Mutating a Minibinder Against a Bacterial DUF1844 Protein

A tryptophan, with its broad aromatic ring, marks the binding site on this bacterial DUF1844 domain-containing protein. It lies in a helix, among other helices and loops that present both oily and polar groups. The binder was a chain of 76 residues with three helices. Every structure, and every judgment that binding rose, fell or held, came from computation rather than measurement.

Target sequence: MAEETPKQQAQATVYELILYAFNLLTGYAWQAMGYVVNPATGKTEVNLEEAKIAIDCADFLAGKLGDHVEPEVRKEVERVLRDLKLNYVSRSAEASKEA

Starting binder sequence: MSPLEAILSDPALRRRMRRRFRRMYRFSRRLYRKIRRRLRRSGDGPGSPGILLLIIMAEAARFNVRMYRFMIRILE

Backbone model:
Amino acid sequence: MAEETPKQQAQATVYELILYAFNLLTGYAWQAMGYVVNPATGKTEVNLEEAKIAIDCADFLAGKLGDHVEPEVRKEVERVLRDLKLNYVSRSAEASKEA
Amino acid sequence: MSPLEAILSDPALRRRMRRRFRRMYRFSRRLYRKIRRRLRRSGDGPGSPGILLLIIMAEAARFNVRMYRFMIRILE
């Protein structure tokens, strides 16, 4: 039986891997800022140091995408990063005021 | 008060965070659909390392889609 659709290798490109890692790190950042439950514990927890690390790494990875992704994807990535950075600043300011 | 409780008690913050999670949802859903297309178009066998990686990537994206949809719903 001949296949009717063209075969493609199942190897993820580096840009697909970057988007995957970006998705993981941004998801973790929301958890670490205390908004989303940790699936292992079922509870929210706060670790702003880890949230910052996750955001910084996601930001670095996003910087490698360039024109290798569609403009719509690039704009979404940029907006996601902006949301995370703004929220982190707010969370950091709140934590400082409690001292 | 937890960060989540603070969001729930402030209507303006609630709306802002709902928008942010909606953007996360759309991004994760786009990524999930992109990986699903790669899996459908692949000629490699189900045990190949490339297929396994794509499956893992798709499931991670799917988990995030579900998580963000849940967050959107509780902030309605």

Each variant was made from the working design, the best found up to that point, and compared with it. All mutations were in the binder.

The first variant changed I to P at position 7, M to F at 57 and N to G at 64. In helix 1, I7 had touched target Y35; in helix 3, M57 had met target A12, E16 and Y20, and N64 had hydrogen-bonded to target N23. The combination was predicted to be strongly affinity-reducing, and no reliable complex emerged. Proline and glycine both tend to destabilize helices, which may have contributed.

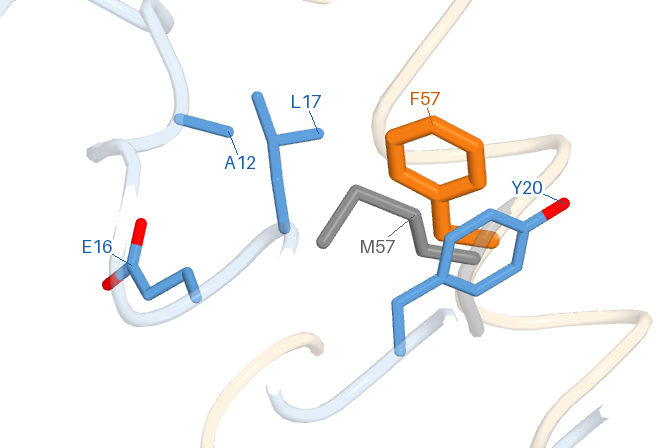
M to F at position 57, laid onto the earlier design's pose near target A12, E16 and Y20, with the old side chain gray, the new one orange and target residues blue. Each close-up shows one of several predicted models, with close polar atoms joined by dashes; the text goes by what most predictions agree on, which may be fewer bonds.

Next came M to F at position 17 and S to Q at 28, both in helix 2, with M to H at 71 in helix 3. M17 had touched target W30, Y35 and N87, S28 had hydrogen-bonded to target N23, and M71 had rested on target V36. Engineered into the starting binder, these mutations tightened predicted binding, and all three were carried forward. F17 lay against target W30 and Y35, Q28 added packing to the hydrogen bond, and H71 reached the backbone of target V37 with a hydrogen bond. Aromatic packing and the new polar anchor were plausible contributors, though their effects were not separated.

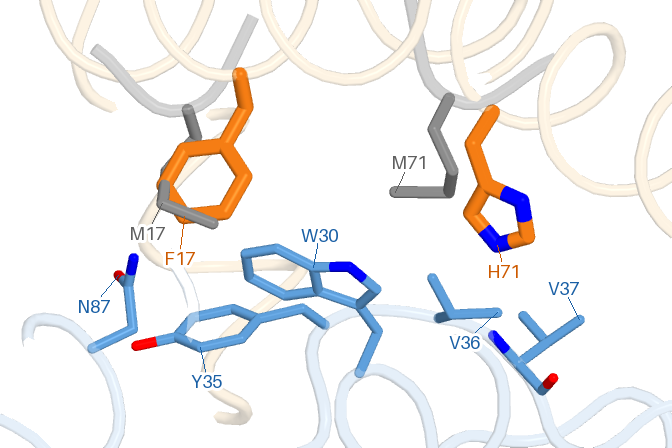
M to F at position 17 and M to H at 71, with target W30, Y35, V36 and V37.

Another variant changed F to M at position 27 in helix 2, and G to W at 50 and H to M at 71 in helix 3. F27 had contacted target V73 and E76, G50 had grazed target A10, and H71 had bonded to target V37. It was predicted to bind far worse. W50 met target A10 and Q11, but M27 shifted to target F22 and M71 kept only target V36. Losing the ring at 27 or the hydrogen bond at 71 may have outweighed the added packing.

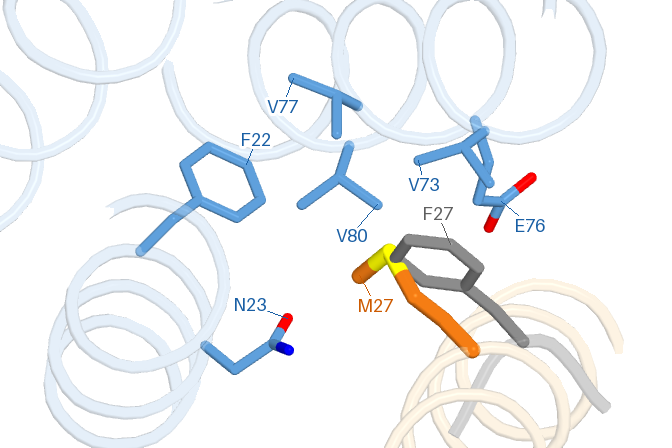
F to M at position 27, with target F22, V73 and E76.

R to K at position 20 in helix 2 was combined with Q to L at 28 and I to V at 51 in helix 3. R20 had formed a salt bridge with target D83, Q28 had bonded to target N23, and I51 had brushed target A10. If these mutations were made, binding would be expected to stay about the same. K20 preserved the bridge, V51 touched target A10, and L28 leaned on target N23 without a hydrogen bond, suggesting that this bond was dispensable.

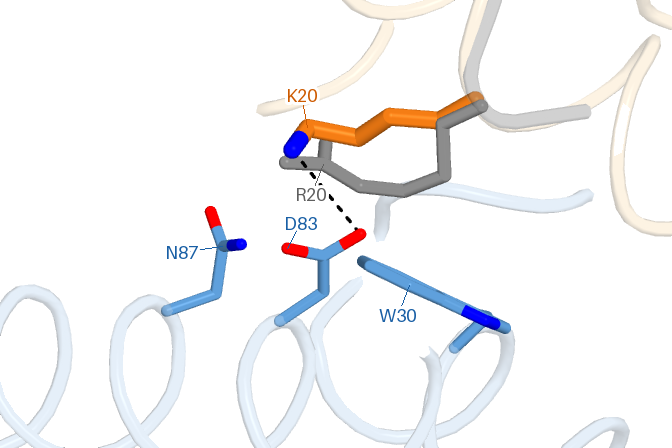
R to K at position 20, with target W30, D83 and N87.

R to K at position 20 was then paired with R to Y at 23 in helix 2 and A to E at 60 in helix 3. R20 had bridged to target D83, R23 had bridged to target E76 while lying near the like charge of target R79, and A60 had touched target Y20. The modelled grip on the target loosened. K20 kept its bridge, Y23 contacted only target R79, and E60 bonded to the backbone of target L24. The lost charge pair, or an acid placed among oily side chains, could have been responsible.

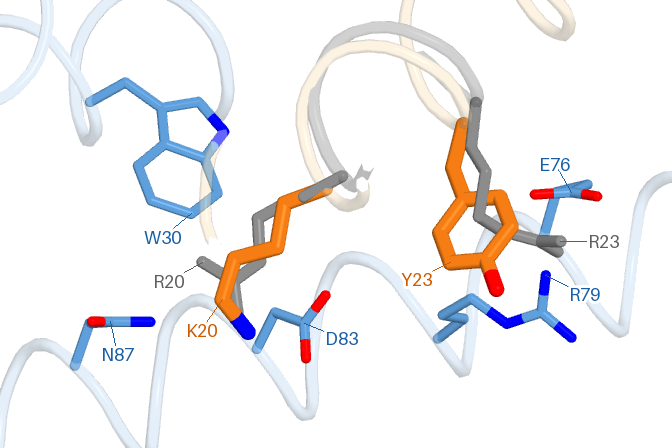
R to K at position 20 and R to Y at 23, with target E76, R79 and D83.

L to M at position 4 in helix 1 accompanied F to A at 21 in helix 2. L4 had touched target T44 and made a backbone hydrogen bond with target G34, while F21 had rested on target V36. The pair was computed to be sharply affinity-reducing, leaving no dependable binding pose. Removing a large ring was the more drastic change and may have left a cavity.

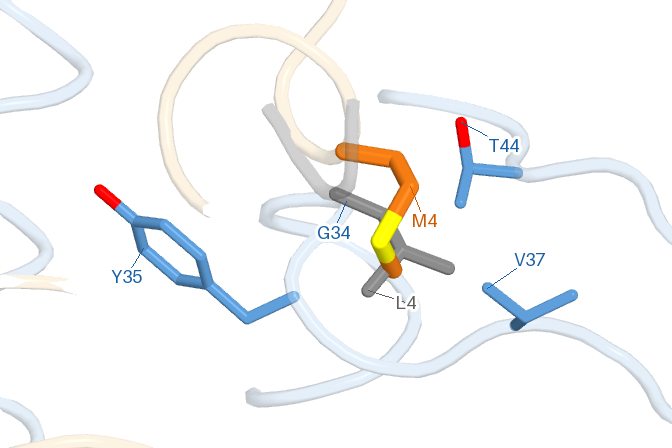
L to M at position 4, with target G34, Y35 and T44.

Three helix 2 arginines were replaced together: R to A at position 20, R to H at 23 and R to M at 38. They had formed salt bridges with target D83, E76 and E16, respectively, and R38 had also bonded to the backbone of target Q9 and Q11. Introduced into the working design, the mutations loosened predicted binding. A20 touched target W30, H23 hydrogen-bonded to target R79, and M38 lay against target E16. Binder K34 picked up a bridge to that glutamate, apparently too little to replace the lost pairings.

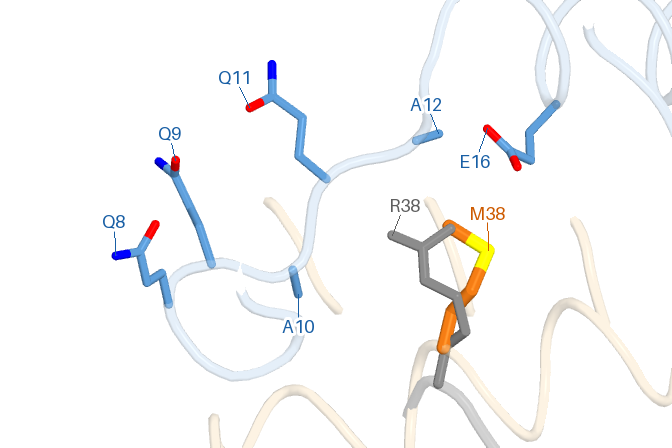
R to M at position 38, with target Q9, Q11 and E16.

S to V at position 2, just before helix 1, was tried with F to K at 21. S2 had only skimmed target T44, whereas F21 had sat against target V36. This variant was predicted to bind much worse, and its placement on the target was uncertain. Lysine put a charge into an oily setting. Both replacements of F21 had now accompanied the loss of a reliable pose, implicating the ring, although neither was tested alone.

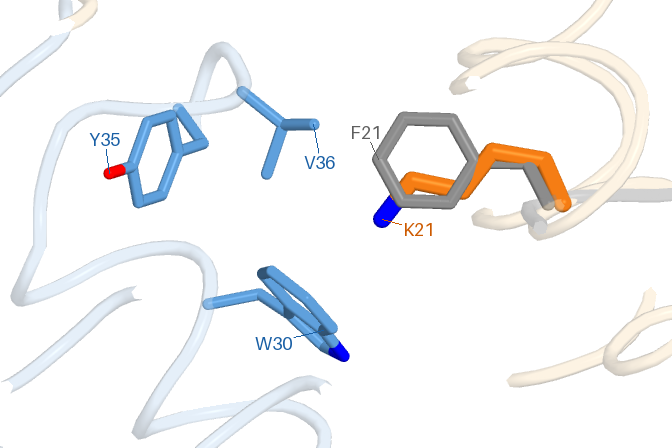
F to K at position 21, with target W30, Y35 and V36.

The next variant carried M to I at position 24 in helix 2 and I to V at 51. M24 had touched target V80, and I51 had made glancing contact with target A10. With these mutations, the calculations indicated, binding would probably be improved, and both entered the working design. I24 spanned target W30 and V80, binder F21 also reached the tryptophan, and V51 stayed marginal. Closer packing around the tryptophan was the likeliest explanation.

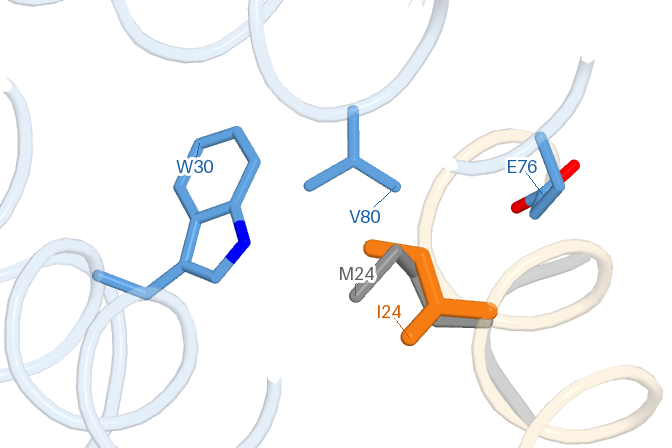
M to I at position 24, with target W30 and V80.

A to K at position 6 in helix 1 was joined by I to Y at 24 and G to A at 43, in the loop after helix 2. A6 had lacked a steady partner, I24 had touched target W30 and V80, and G43 had made a backbone hydrogen bond with target Q8. The predicted grip neither tightened nor loosened. K6 grazed target E94 and E98, and A43 kept the backbone bond. Y24 retained both contacts and bonded to target D83, but binder Y68 left target W30 and M67 left target P39, perhaps cancelling the gain.

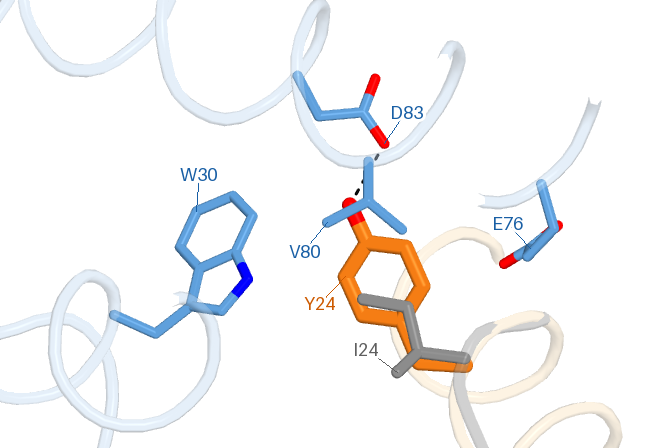
I to Y at position 24, with target W30, V80 and D83.

I to V at position 24 came with G to S at 50 and L to H at 54 in helix 3. I24 had spanned target W30 and V80, while L54 and, faintly, G50 had touched target A10. This was predicted to be a strongly affinity-reducing change. S50 bonded to the backbone of target A10 and Q11, and H54 to target E16, but V24 scarcely reached target V80 and lost the tryptophan. Valine may have been too short, or the polar replacements costly to bury.

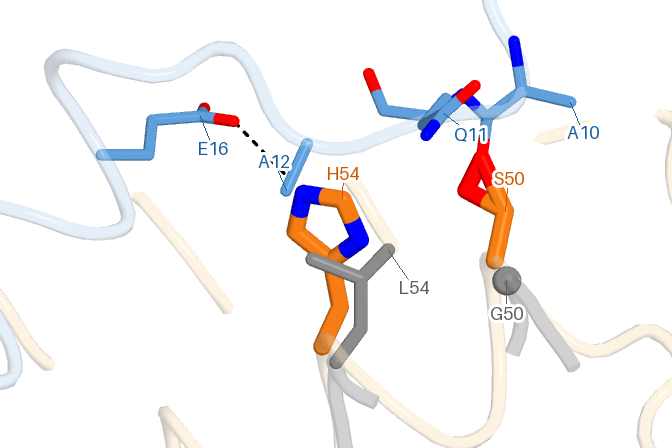
L to H at position 54 and G to S at 50, with target A10, Q11 and E16.

I to Y at position 24 was also combined with R to Q at 41, late in helix 2. I24 had met target W30 and V80, and R41 had made a backbone hydrogen bond with target Q8. Built into the working design, the pair preserved computed binding. Q41 kept that bond, which needs no particular side chain. Y24 again bonded to target D83 while the same binder Y68 and M67 contacts vanished, supporting the idea of a trade.

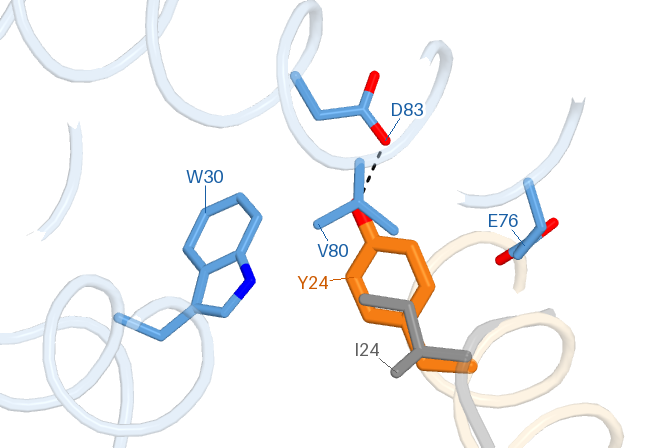
I to Y at position 24, with target W30, E76, V80 and D83.

P to V at position 3 in helix 1 was tried with R to K at 20 and G to A at 43. P3 had nestled among target G34, Y35, V46 and R91, R20 had contacted target W30 and bridged to D83, and G43 had bonded to target Q8. The variant was predicted to bind about as well. V3 kept its neighbors except target V46, while the bridge and the bond at 43 survived. These modest substitutions seemed to conserve the essential chemistry.

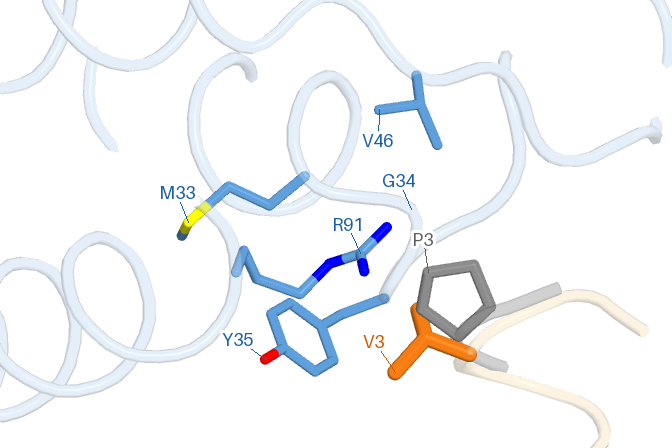
P to V at position 3, with target G34, Y35, V46 and R91.

A to K at position 6 and R to Q at 41 were then put together. A6 had no consistent contact, and R41 had reached target Q8 through its backbone. If both were made, binding would be predicted to remain essentially untouched. K6 only brushed target E94 and Q41 kept the bond, so neither side chain appeared to matter much.

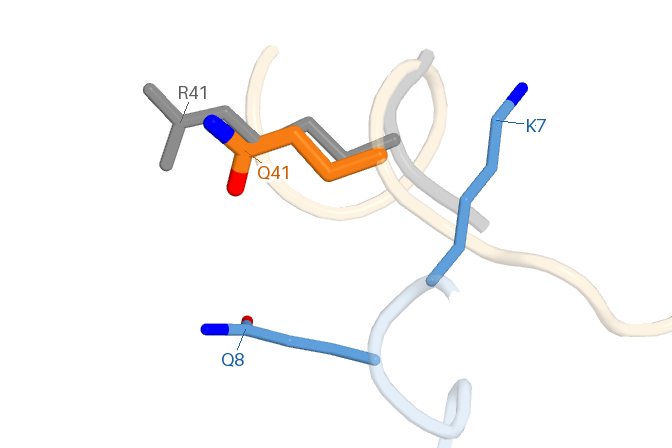
R to Q at position 41, with target K7 and Q8.

F to L at position 17 was paired with S to A at 42, in the loop after helix 2. F17 had lain against target W30 and Y35, while S42 had skimmed target K7, Q8 and A10. The computed grip loosened greatly. A42 remained peripheral, but L17 lost target Y35, and binder L4 lost its bond to target G34. Leucine probably filled the space between the aromatic residues less well, although an effect of the loop mutation could not be excluded.

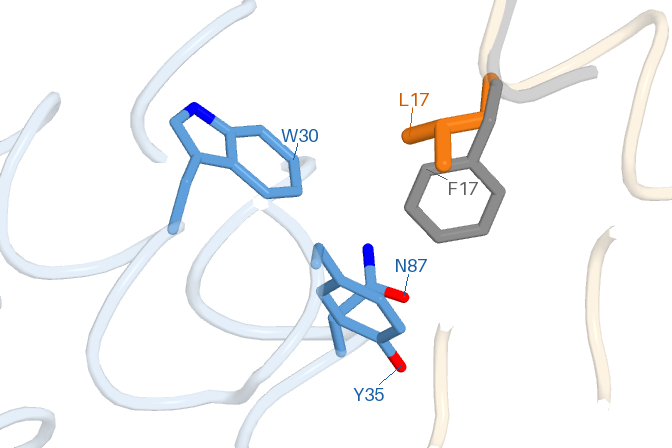
F to L at position 17, with target W30, Y35 and N87.

Another variant combined R to I at position 41, V to R at 51 and F to Y at 63 in helix 3. R41 had bonded to target Q8, V51 had grazed target A10, and F63 had rested on target P39. The change was predicted to be affinity-neutral. Y63 kept a ring on the proline, R51 stayed marginal, and I41 made no steady contact, suggesting that even the backbone bond at 41 was expendable.

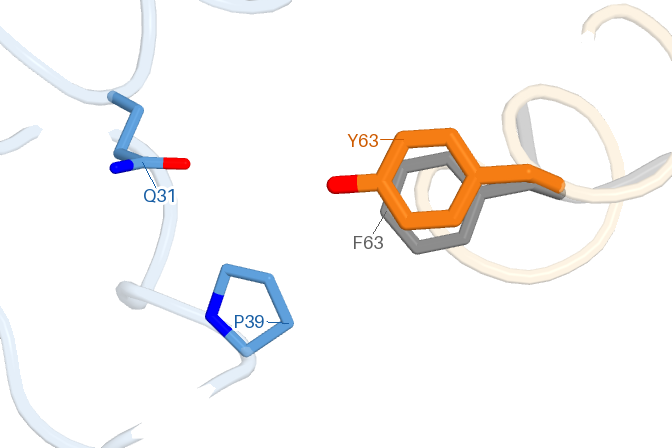
F to Y at position 63, with target Q31 and P39.

L to F at position 53 and Y to F at 68 both altered helix 3. L53 had touched target L17, and Y68 target W30. Engineered into the working design, they weakened predicted binding. F68 stayed on the tryptophan and F53 extended to target A12 and Y20, while binder R20, Q28 and M57 lost some packing. Crowding by the new ring or loss of the hydroxyl was possible, but the contacts did not settle the cause.

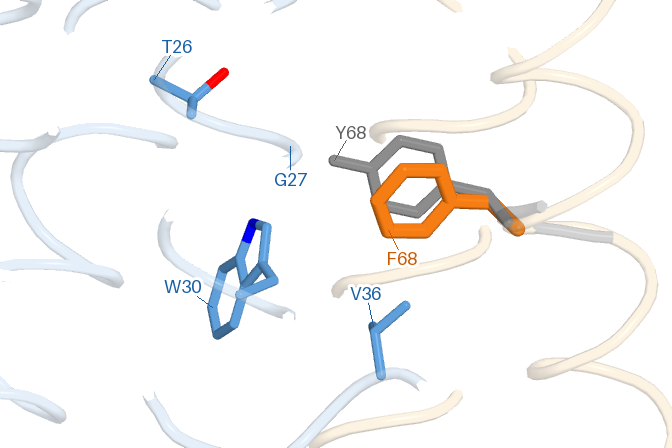
Y to F at position 68, with target T26, G27, W30 and V36.

R to W at position 41 was combined with V to I at 51 and H to F at 71. R41 had bonded to target Q8, V51 had brushed target A10, and H71 had touched target V36 and bonded to V37. This variant was predicted to bind far worse. W41 and I51 made only fleeting contact, and F71 retained only target V36. Since positions 41 and 51 had tolerated other residues, the missing histidine hydrogen bond was the leading suspect.

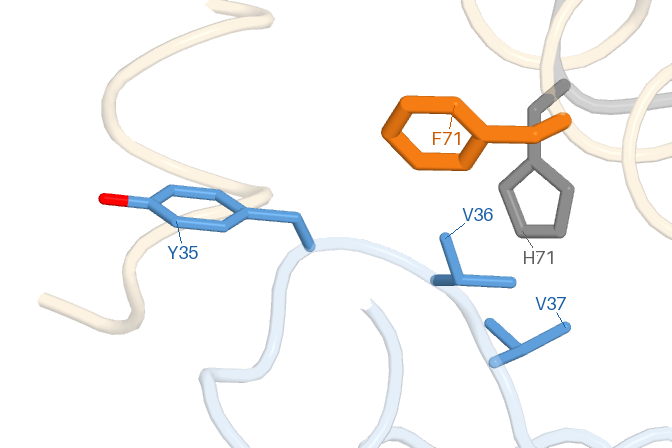
H to F at position 71, with target Y35, V36 and V37.

The best design overall therefore carried M to F at position 17, M to I at 24, S to Q at 28, I to V at 51 and M to H at 71. It was predicted to bind better than the starting binder, with a confidently modelled interface.

Final binder sequence: MSPLEAILSDPALRRRFRRRFRRIYRFQRRLYRKIRRRLRRSGDGPGSPGVLLLIIMAEAARFNVRMYRFHIRILE

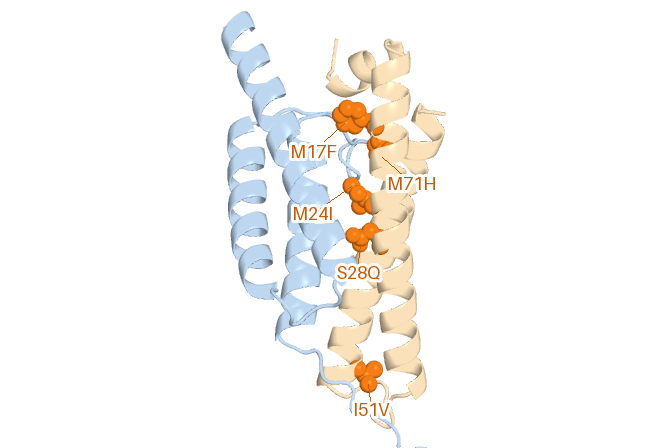
The whole final complex, with the target pale blue, the binder pale orange and side chains that differ from the start as orange spheres.

The predictions favored a well-filled hydrophobic patch around target W30, Y35, V36 and V80, supplied by phenylalanines at binder positions 17 and 21 and isoleucine or tyrosine at 24. They favored histidine at 71, able to hydrogen-bond to the backbone of target V37, and positive residues facing the target's acids: arginine or lysine at 20 for D83, and arginines at 23 and 38 near E76 and E16. Binder F27, L53, L54 and Y68 also appeared worth keeping, whereas positions 3, 6, 28, 41, 43, 51 and 63 tolerated some change.

The predictions argued against shrinking or charging the side chains of the hydrophobic patch, stripping the salt bridges, replacing binder H71 with a purely oily residue, and putting proline or glycine within helices. Added contacts did not by themselves improve predicted binding. Because every variant carried several mutations, each preference for a single position remained an inference.